# Nanobody substitutions against an antibiotic biosynthesis monooxygenase

The target is an antibiotic biosynthesis monooxygenase from Planctomycetales: MSAPTCAVHVVFVVKPESVGPFHEAVVLQAKNSLEKEPWCVQFDVCTSPDDPTRFMLYETYDDRAAFDKHRETQHLADFNATITDWVVSRDVTIWDIAPAS

The starting nanobody, numbered sequentially along the chain: QVQLQESGGGLVQAGSSLRLACAATGSISSFEYIGWYRQAPGKQRGMVAIIWSNGLTAYADSVKGRFTISRDNAKNTVYLQMNSLKPEDTATYYCHAFRVTRPRKVIPIDKYWGQGTQVTVSS

Backbone model:
């Protein structure tokens, strides 16, 4: 496995009544990415210690092209369809991972 | 295998209070969250209140300010205090727990539901 070179940071704000179903759906998406995408190296689902409506995803991929393949998967499309009415906001930022040594 | 058993439902008049309890056969601190969902006849099951392992809570807007979720980790029990009950709160109330085990390449997901307890609020 090569070290990943692409990181993705996502913040969701979710309607209060939808945070339970959203949490379950986003964990399933993390599971699908890690199990079905050999190019997905890391996919952490994080909850806020202070605000139950906020979720953060930290994802790493082999490279930017790998992230483009991730965006084309059916399981991501299914996830996006599932959460559409639950999400107040989504902020996605893409980063290059600096070499460690 | 975790089992969830609800208690405390019943028939009450509008404006009354009830306290539901959900007893688990295993440690409730191992769940990502545990809480209450409800379903009225002909409606979809919807979230009422949940409590995460870190103690944060979330409520549906329709119950916020009237319902309070709490837990007792030593007794493996979660409670829903329901005040100022309205006829629209009439439903079967289900305890629900969600657990994720975090191996890097396989993520076991466990979901548990209780059998439900009926709450009926008459006008």
């Amino acid at each position: 496995m090569s070290a990943p070179t692409c990181a993705v940071h996502v913040v969701f704000v979710v309607k209060p009544e939808s945070v339970g179903p959203f949490h379950e759906a986003v964990v399933l998406q993390a599971k699908n990415s890690l199990e079905k995408e050999p190019w997905c190296v890391q996919f952490d689902v994080c909850t806020s210690p202070d605000d139950p409506t906020r979720f953060m995803l930290y994802e790493t991929y082999d490279d930017r092209a790998a992230f483009d393949k991730h965006r084309e998967t059916q399981h991501l499309a299914d996830f996006n369809a599932t959460i559409t009415d639950w999400v107040v906001s989504r902020d996605v930022t893409i980063w290059d991972i600096a070499p460690a040594s | 295998q975790v089992q969830l058993q609800e208690s405390g439902g019943g028939l009450v008049q509008a404006g009354s209070s009830l306290r539901l309890a959900c007893a688990a056969t295993g440690s409730i601190s191992s769940f990502e969250y545990i809480g209450w969902y409800r379903q009225a006849p002909g409606k979809q099951r919807g979230m009422v209140a949940i409590i995460w392992s870190n103690g944060l809570t979330a409520y549906a807007d329709s119950v916020k300010g009237r319902f309070t979720i709490s837990r007792d980790n030593a007794k493996n029990t979660v409670y829903l205090q329901m005040n100022s009950l309205k006829p629209e709160d009439t439903a079967t109330y289900y305890c629900h727990a969600f657990r994720v085990t975090r191996p890097r390449k396989v993520i076991p997901i466990d979901k548990y539901w209780g059998q439900g307890t009926q709450v009926t609020v008459s006008s």

All structures and binding changes here are computed, not measured in the lab.

## CDR3 and CDR1

In round 1, introducing F98→H/K111→H into the binder severely impairs predicted binding. F98 lies against the target's H23, E24 and V27, while K111 forms a salt bridge with its E24. The variant cannot be placed reliably, plausibly because histidine is more polar than phenylalanine and usually lacks lysine's charge.

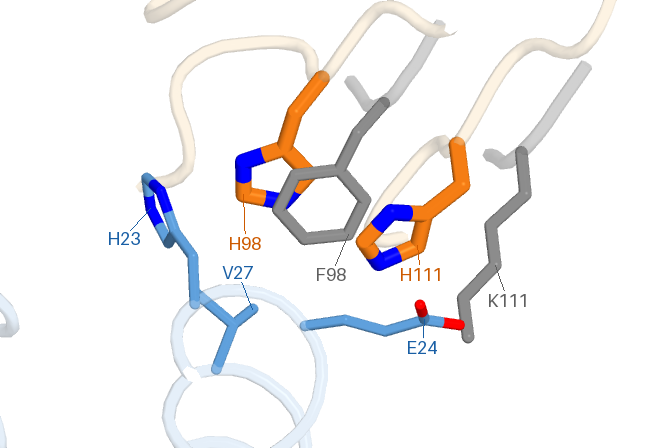
F98→H/K111→H near target H23, E24 and V27, with old side chains gray, new ones orange and target residues blue. The close-ups each come from a single predicted structure, whose polar contacts are dashed; the description keeps to bonds found in a majority of the models.

Round 2 changes the binder by R99→K/K105→R, and a large predicted impairment follows. R99 has no lasting target contact, but K105 hydrogen bonds to the backbone of the target's C40. No dependable pose emerges although both charges are preserved, so side-chain shape may matter.

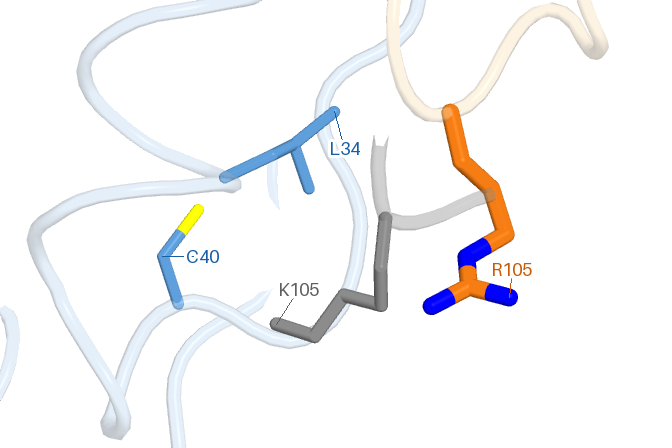
K105→R, overlaid on the lead's pose, near target L34 and C40.

Relative to the current lead, round 3's Y59→Q/F98→Y greatly weakens the modelled association. Y59, in CDR2, only grazes the target's P16 and E17. Tyrosine at 98 adds a hydroxyl that may not fit beside the target's helix, but the uncertain pose leaves either substitution suspect.

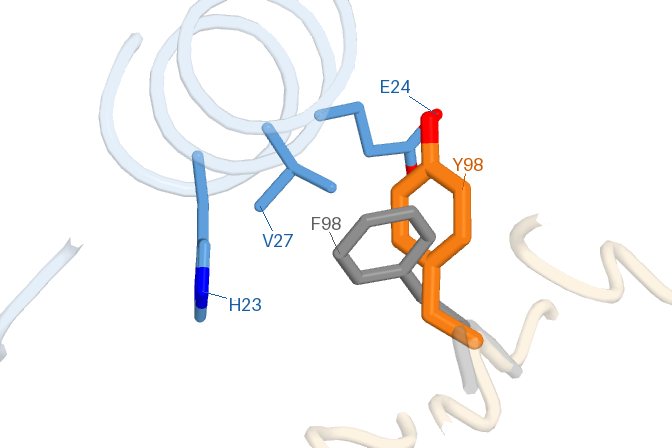
F98→Y, overlaid on the lead's pose, near target H23, E24 and V27.

Owing to E32→N/P103→R in round 4, the predicted complex strengthens, and this becomes the current lead. N32 just brushes the target's H23, as E32 did, and neither residue at 103 makes steady contact. Elsewhere, binder R102 gains a salt bridge to target D44, and binder A58 and A60 reach target V19 and E17, while W52 loses its hydrogen bond to target H23. The benefit looks indirect, perhaps from a shifted loop or a more positive charge facing an acidic surface.

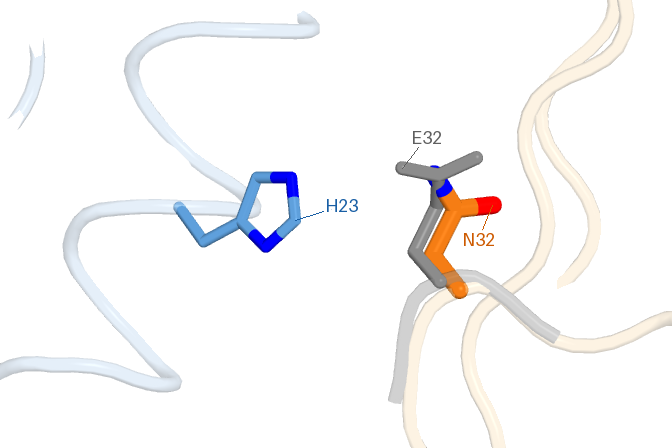
E32→N beside target H23.

Grafting Y59→F/K105→I onto the current lead in round 5 sharply loosens its predicted grip. F59 stays as peripheral as Y59. Isoleucine has no side-chain donor, and position 105 loses both its bond to target C40 and its contact with target L34, making it the likelier cause. Binder M47, A60 and I107 also shed contacts.

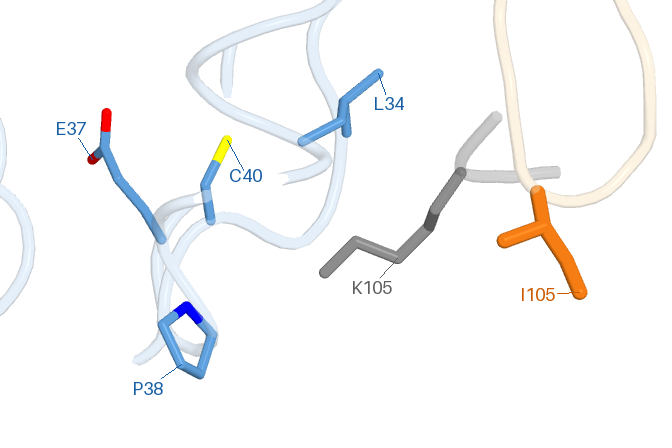
K105→I near target L34, E37, P38 and C40.

When introduced in round 6, F98→T/K105→Y badly impairs predicted binding, leaving no trustworthy pose. Threonine offers less surface to the target's H23, E24 and V27, and a rigid tyrosine probably cannot mimic lysine's approach to its C40 carbonyl.

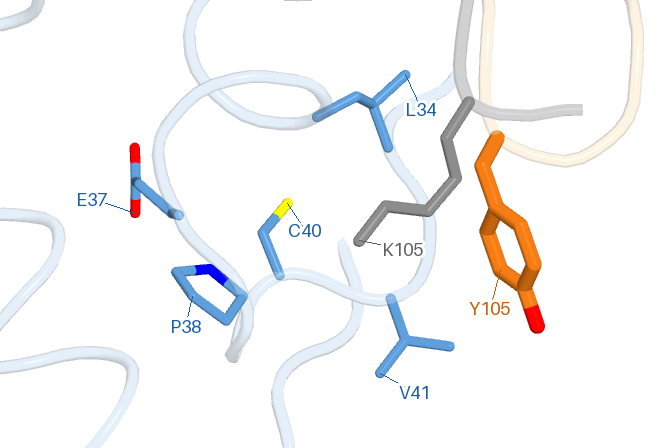
K105→Y near target L34, C40 and V41.

## CDR2 and the neighboring loops

Round 7 changes the binder by W52→L/F98→L/V106→R. Predicted binding is enhanced, and all three carry forward. R106 forms a salt bridge with the target's E35, which valine hardly reached. The smaller leucines each give something up: L52 keeps target P52 but loses V19, and L98 keeps target H23 and E24 but loses V27. Meanwhile binder I50 picks up V19, Y33 reaches H23 and N54 bonds to the target's S48 backbone, though A60 leaves E17. Trimming two aromatics may let the surfaces settle together, but no substitution can be credited alone.

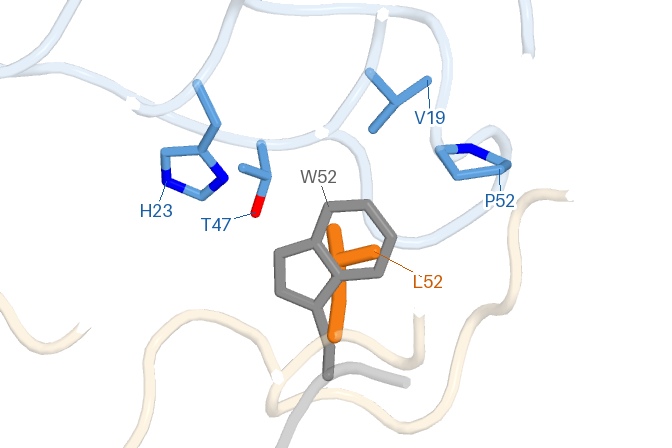
W52→L near target V19, H23 and P52.

Relative to the current lead, round 8's Y33→W/L56→Y weakens the predicted association. W33 still covers the target's G20, H23 and E24, but its hydrogen bond moves from E24 to H23. Y56 retains only D50 and P52 of the target's P49–P52 stretch, all of which leucine touched. Binder N32 gains contact, but Y37, N54 and A58 lose some, suggesting that the larger rings disturb the fit.

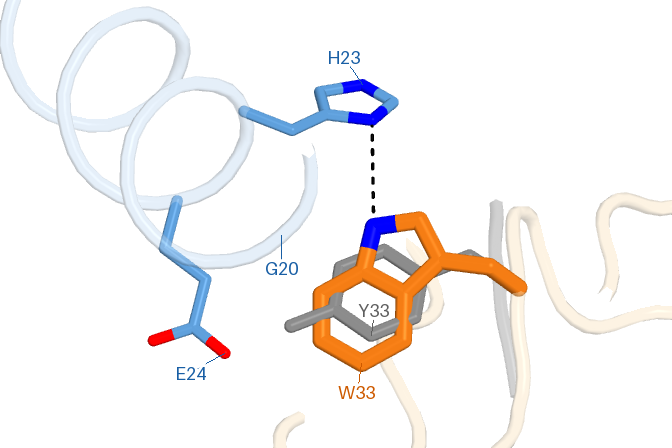
Y33→W near target G20, H23 and E24.

Owing to L56→M/A58→W in round 9, the modelled complex weakens drastically and has no reliable arrangement. L56 rests along the target's P49–P52 loop, and A58 sits against its V19 and P52. Crowding is a reasonable guess, since tryptophan needs far more room than alanine.

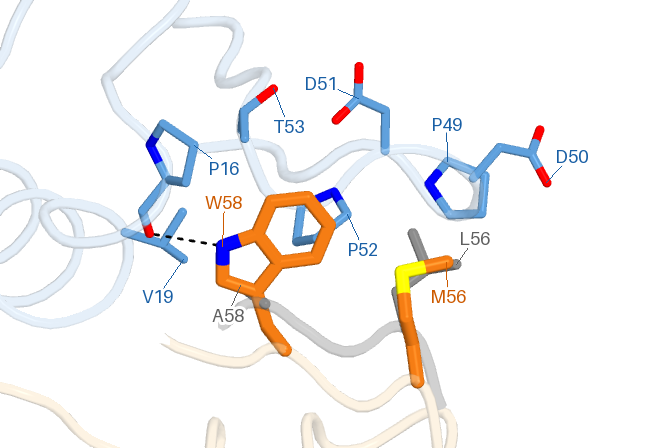
L56→M/A58→W near target V19 and P49–T53.

Grafting on R102→H/I109→L in round 10 greatly loosens the predicted grip. In CDR3, histidine is a poor replacement for the arginine paired with target D44, and leucine reshapes the side chain that meets target V27, L28 and K31. With the pose unresolved, either could be responsible.

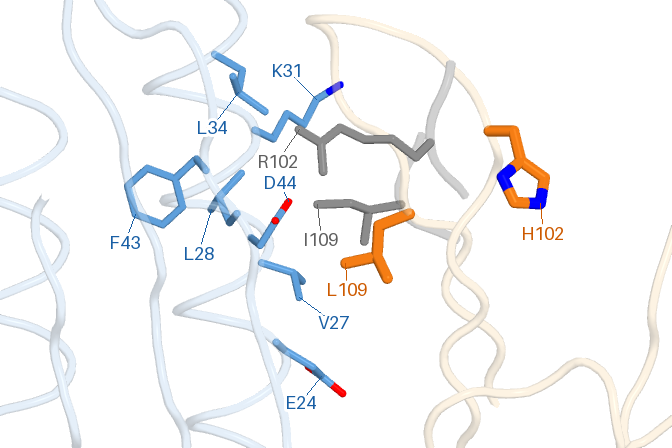
R102→H/I109→L, overlaid on the lead's pose, near target V27, L28, K31 and D44.

Introducing I50→F/Y59→L/R106→N in round 11 severely impairs predicted binding, and no clear pose survives. Phenylalanine may be too bulky where I50 meets the target's V19, and asparagine cannot keep the salt bridge to its E35. Y59 has little direct contact to lose.

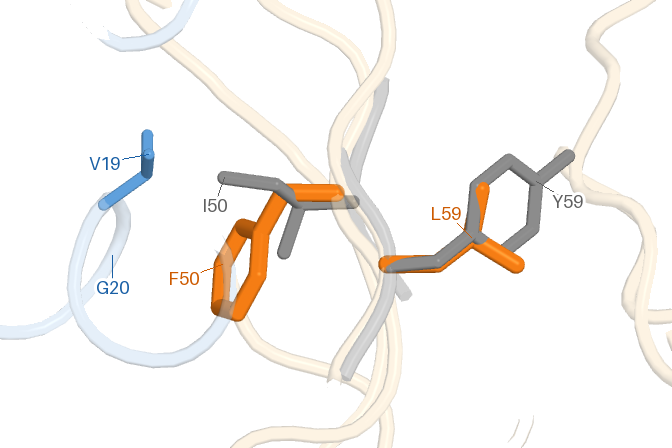
I50→F/Y59→L near target V19 and G20.

Round 12 changes the binder by A58→K/R102→W, with a large predicted impairment. Lysine brings length and charge to the target's nonpolar V19 and P52, while tryptophan removes the charge that complements its D44. Both mismatches are inferred, as the variant's placement is uncertain.

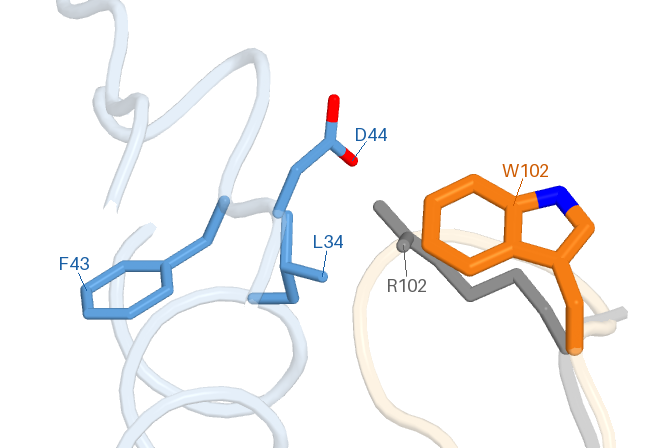
R102→W, overlaid on the lead's pose, near target L34, F43 and D44.

Relative to the current lead, round 13's L56→A/I109→V weakens the modelled association. A56 reaches only P52 of the target's loop, and V109 keeps target V27 and K31 but misses L28. Binder L98 gains V27, while I107 loses target A30. Both shorter side chains appear to leave useful surface uncovered.

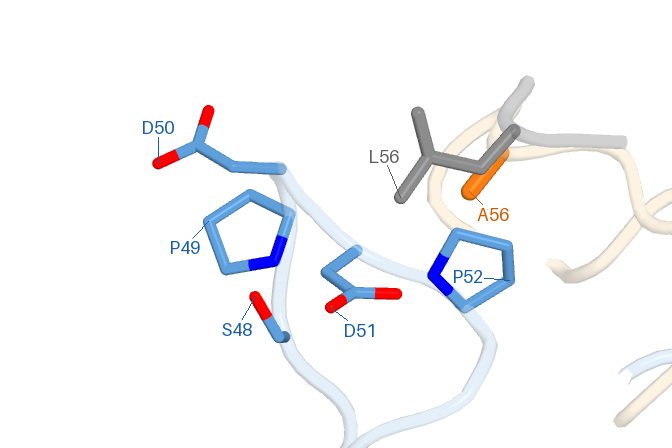
L56→A beside target S48–P52.

## The CDR3 tip and its flanks

Owing to R104→G/P108→S in round 14, the predicted complex strengthens, giving a new current lead. Neither position holds a steady target contact before or after, but binder R102 adds a hydrogen bond to the backbone of target F43. Adding glycine and removing proline may free the loop to seat that arginine better.

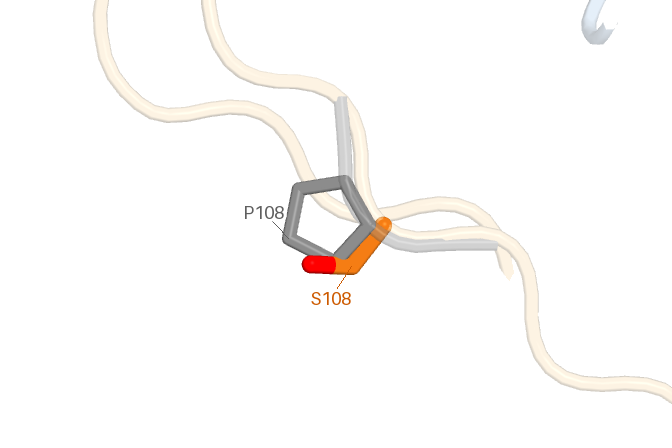
P108→S, with no target residue close enough to draw.

Grafting V100→I/R102→D/K105→G onto this lead in round 15 sharply loosens its predicted grip. I100 meets the target's V27 as valine did. However, D102 loses target F43 and D44, whose charge it now shares, and G105 loses target L34 and C40. Binder I107's backbone bond to target E35 and Y33's contact with H23 also go, consistent with a loop losing its anchors.

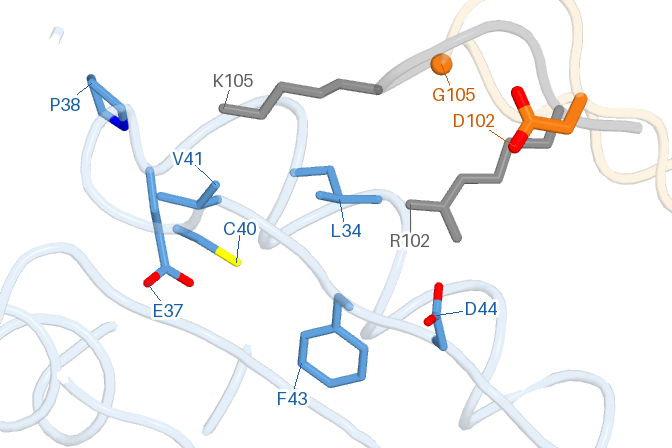
R102→D/K105→G near target L34, C40, F43 and D44.

When introduced in round 16, L98→E/R106→K heavily impairs predicted binding, with no convincing pose. R106 now only skims the target's E35, and lysine keeps its charge. Suspicion therefore falls on E98, which would put a carboxylate beside the target's acidic E24.

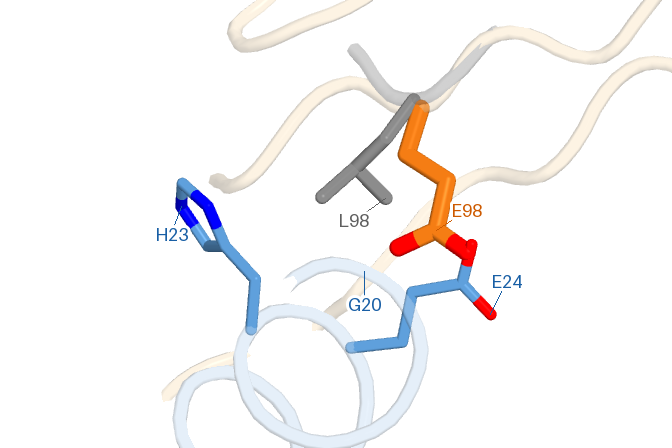
L98→E, overlaid on the lead's pose, near target G20, H23 and E24.

Round 17 changes the binder by Y33→N/Y59→W/I107→R, and predicted binding drops steeply. Asparagine lacks the ring that covers target G20, H23 and E24, and tryptophan enlarges the peripheral position 59. Arginine introduces charge where I107 nestles against target A30, K31 and L34. Without a dependable pose, these explanations remain tentative.

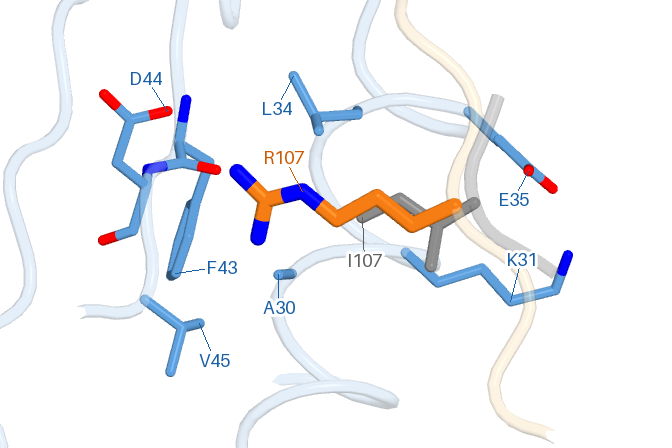
I107→R, overlaid on the lead's pose, near target A30, K31, L34 and E35.

Relative to the current lead, round 18's L98→H/V100→I/K105→F greatly weakens the predicted association, and the pose is again uncertain. I100 kept its contact with target V27 in round 15, so the likelier causes are a polar ring at 98 and the lost hydrogen bond from 105 to target C40.

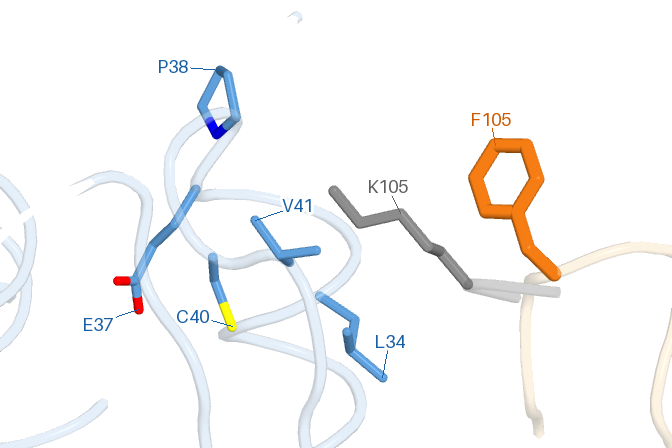
K105→F, overlaid on the lead's pose, near target L34, P38 and C40.

## The whole interface

The best design is the round 14 lead, carrying E32→N/W52→L/F98→L/P103→R/R104→G/V106→R/P108→S. It is predicted to bind far better than the start, with a confidently modelled interface: QVQLQESGGGLVQAGSSLRLACAATGSISSFNYIGWYRQAPGKQRGMVAIILSNGLTAYADSVKGRFTISRDNAKNTVYLQMNSLKPEDTATYYCHALRVTRRGKRISIDKYWGQGTQVTVSS

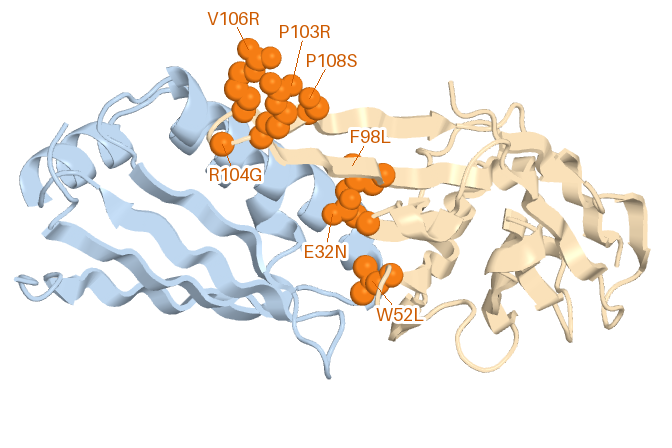
The final complex, with the target pale blue, the binder pale orange and side chains that differ from the start as orange spheres.

Every round combines substitutions, so individual preferences are inferences. Along the target's G20–L34 helical surface, the predictions favor tyrosine at binder position 33, a hydrophobic side chain such as leucine at 98, valine at 100, and isoleucines at 107 and 109. Binder Y33 and H96 hydrogen bond to target E24, and I107's backbone bonds to target K31 and E35. Around the target's V19 and P49–P52 loop, the favored binder residues are aliphatic: I50, L52, L56 and a small A58. Framework Y37 and M47 cover target P21.

The predictions also favor two basic CDR3 anchors, R102 for the target's D44 and F43 backbone, and K105 for its C40 backbone. Every variant replacing either fares much worse, even with arginine at 105. Nearby positions without steady contacts (103, 104 and 108) look like the places to tune the loop.

What the predictions advise against is polar or charged side chains at 98, bulk at 58, shortening 56 and 109 together, and acidic residues facing the target's E24 or D44.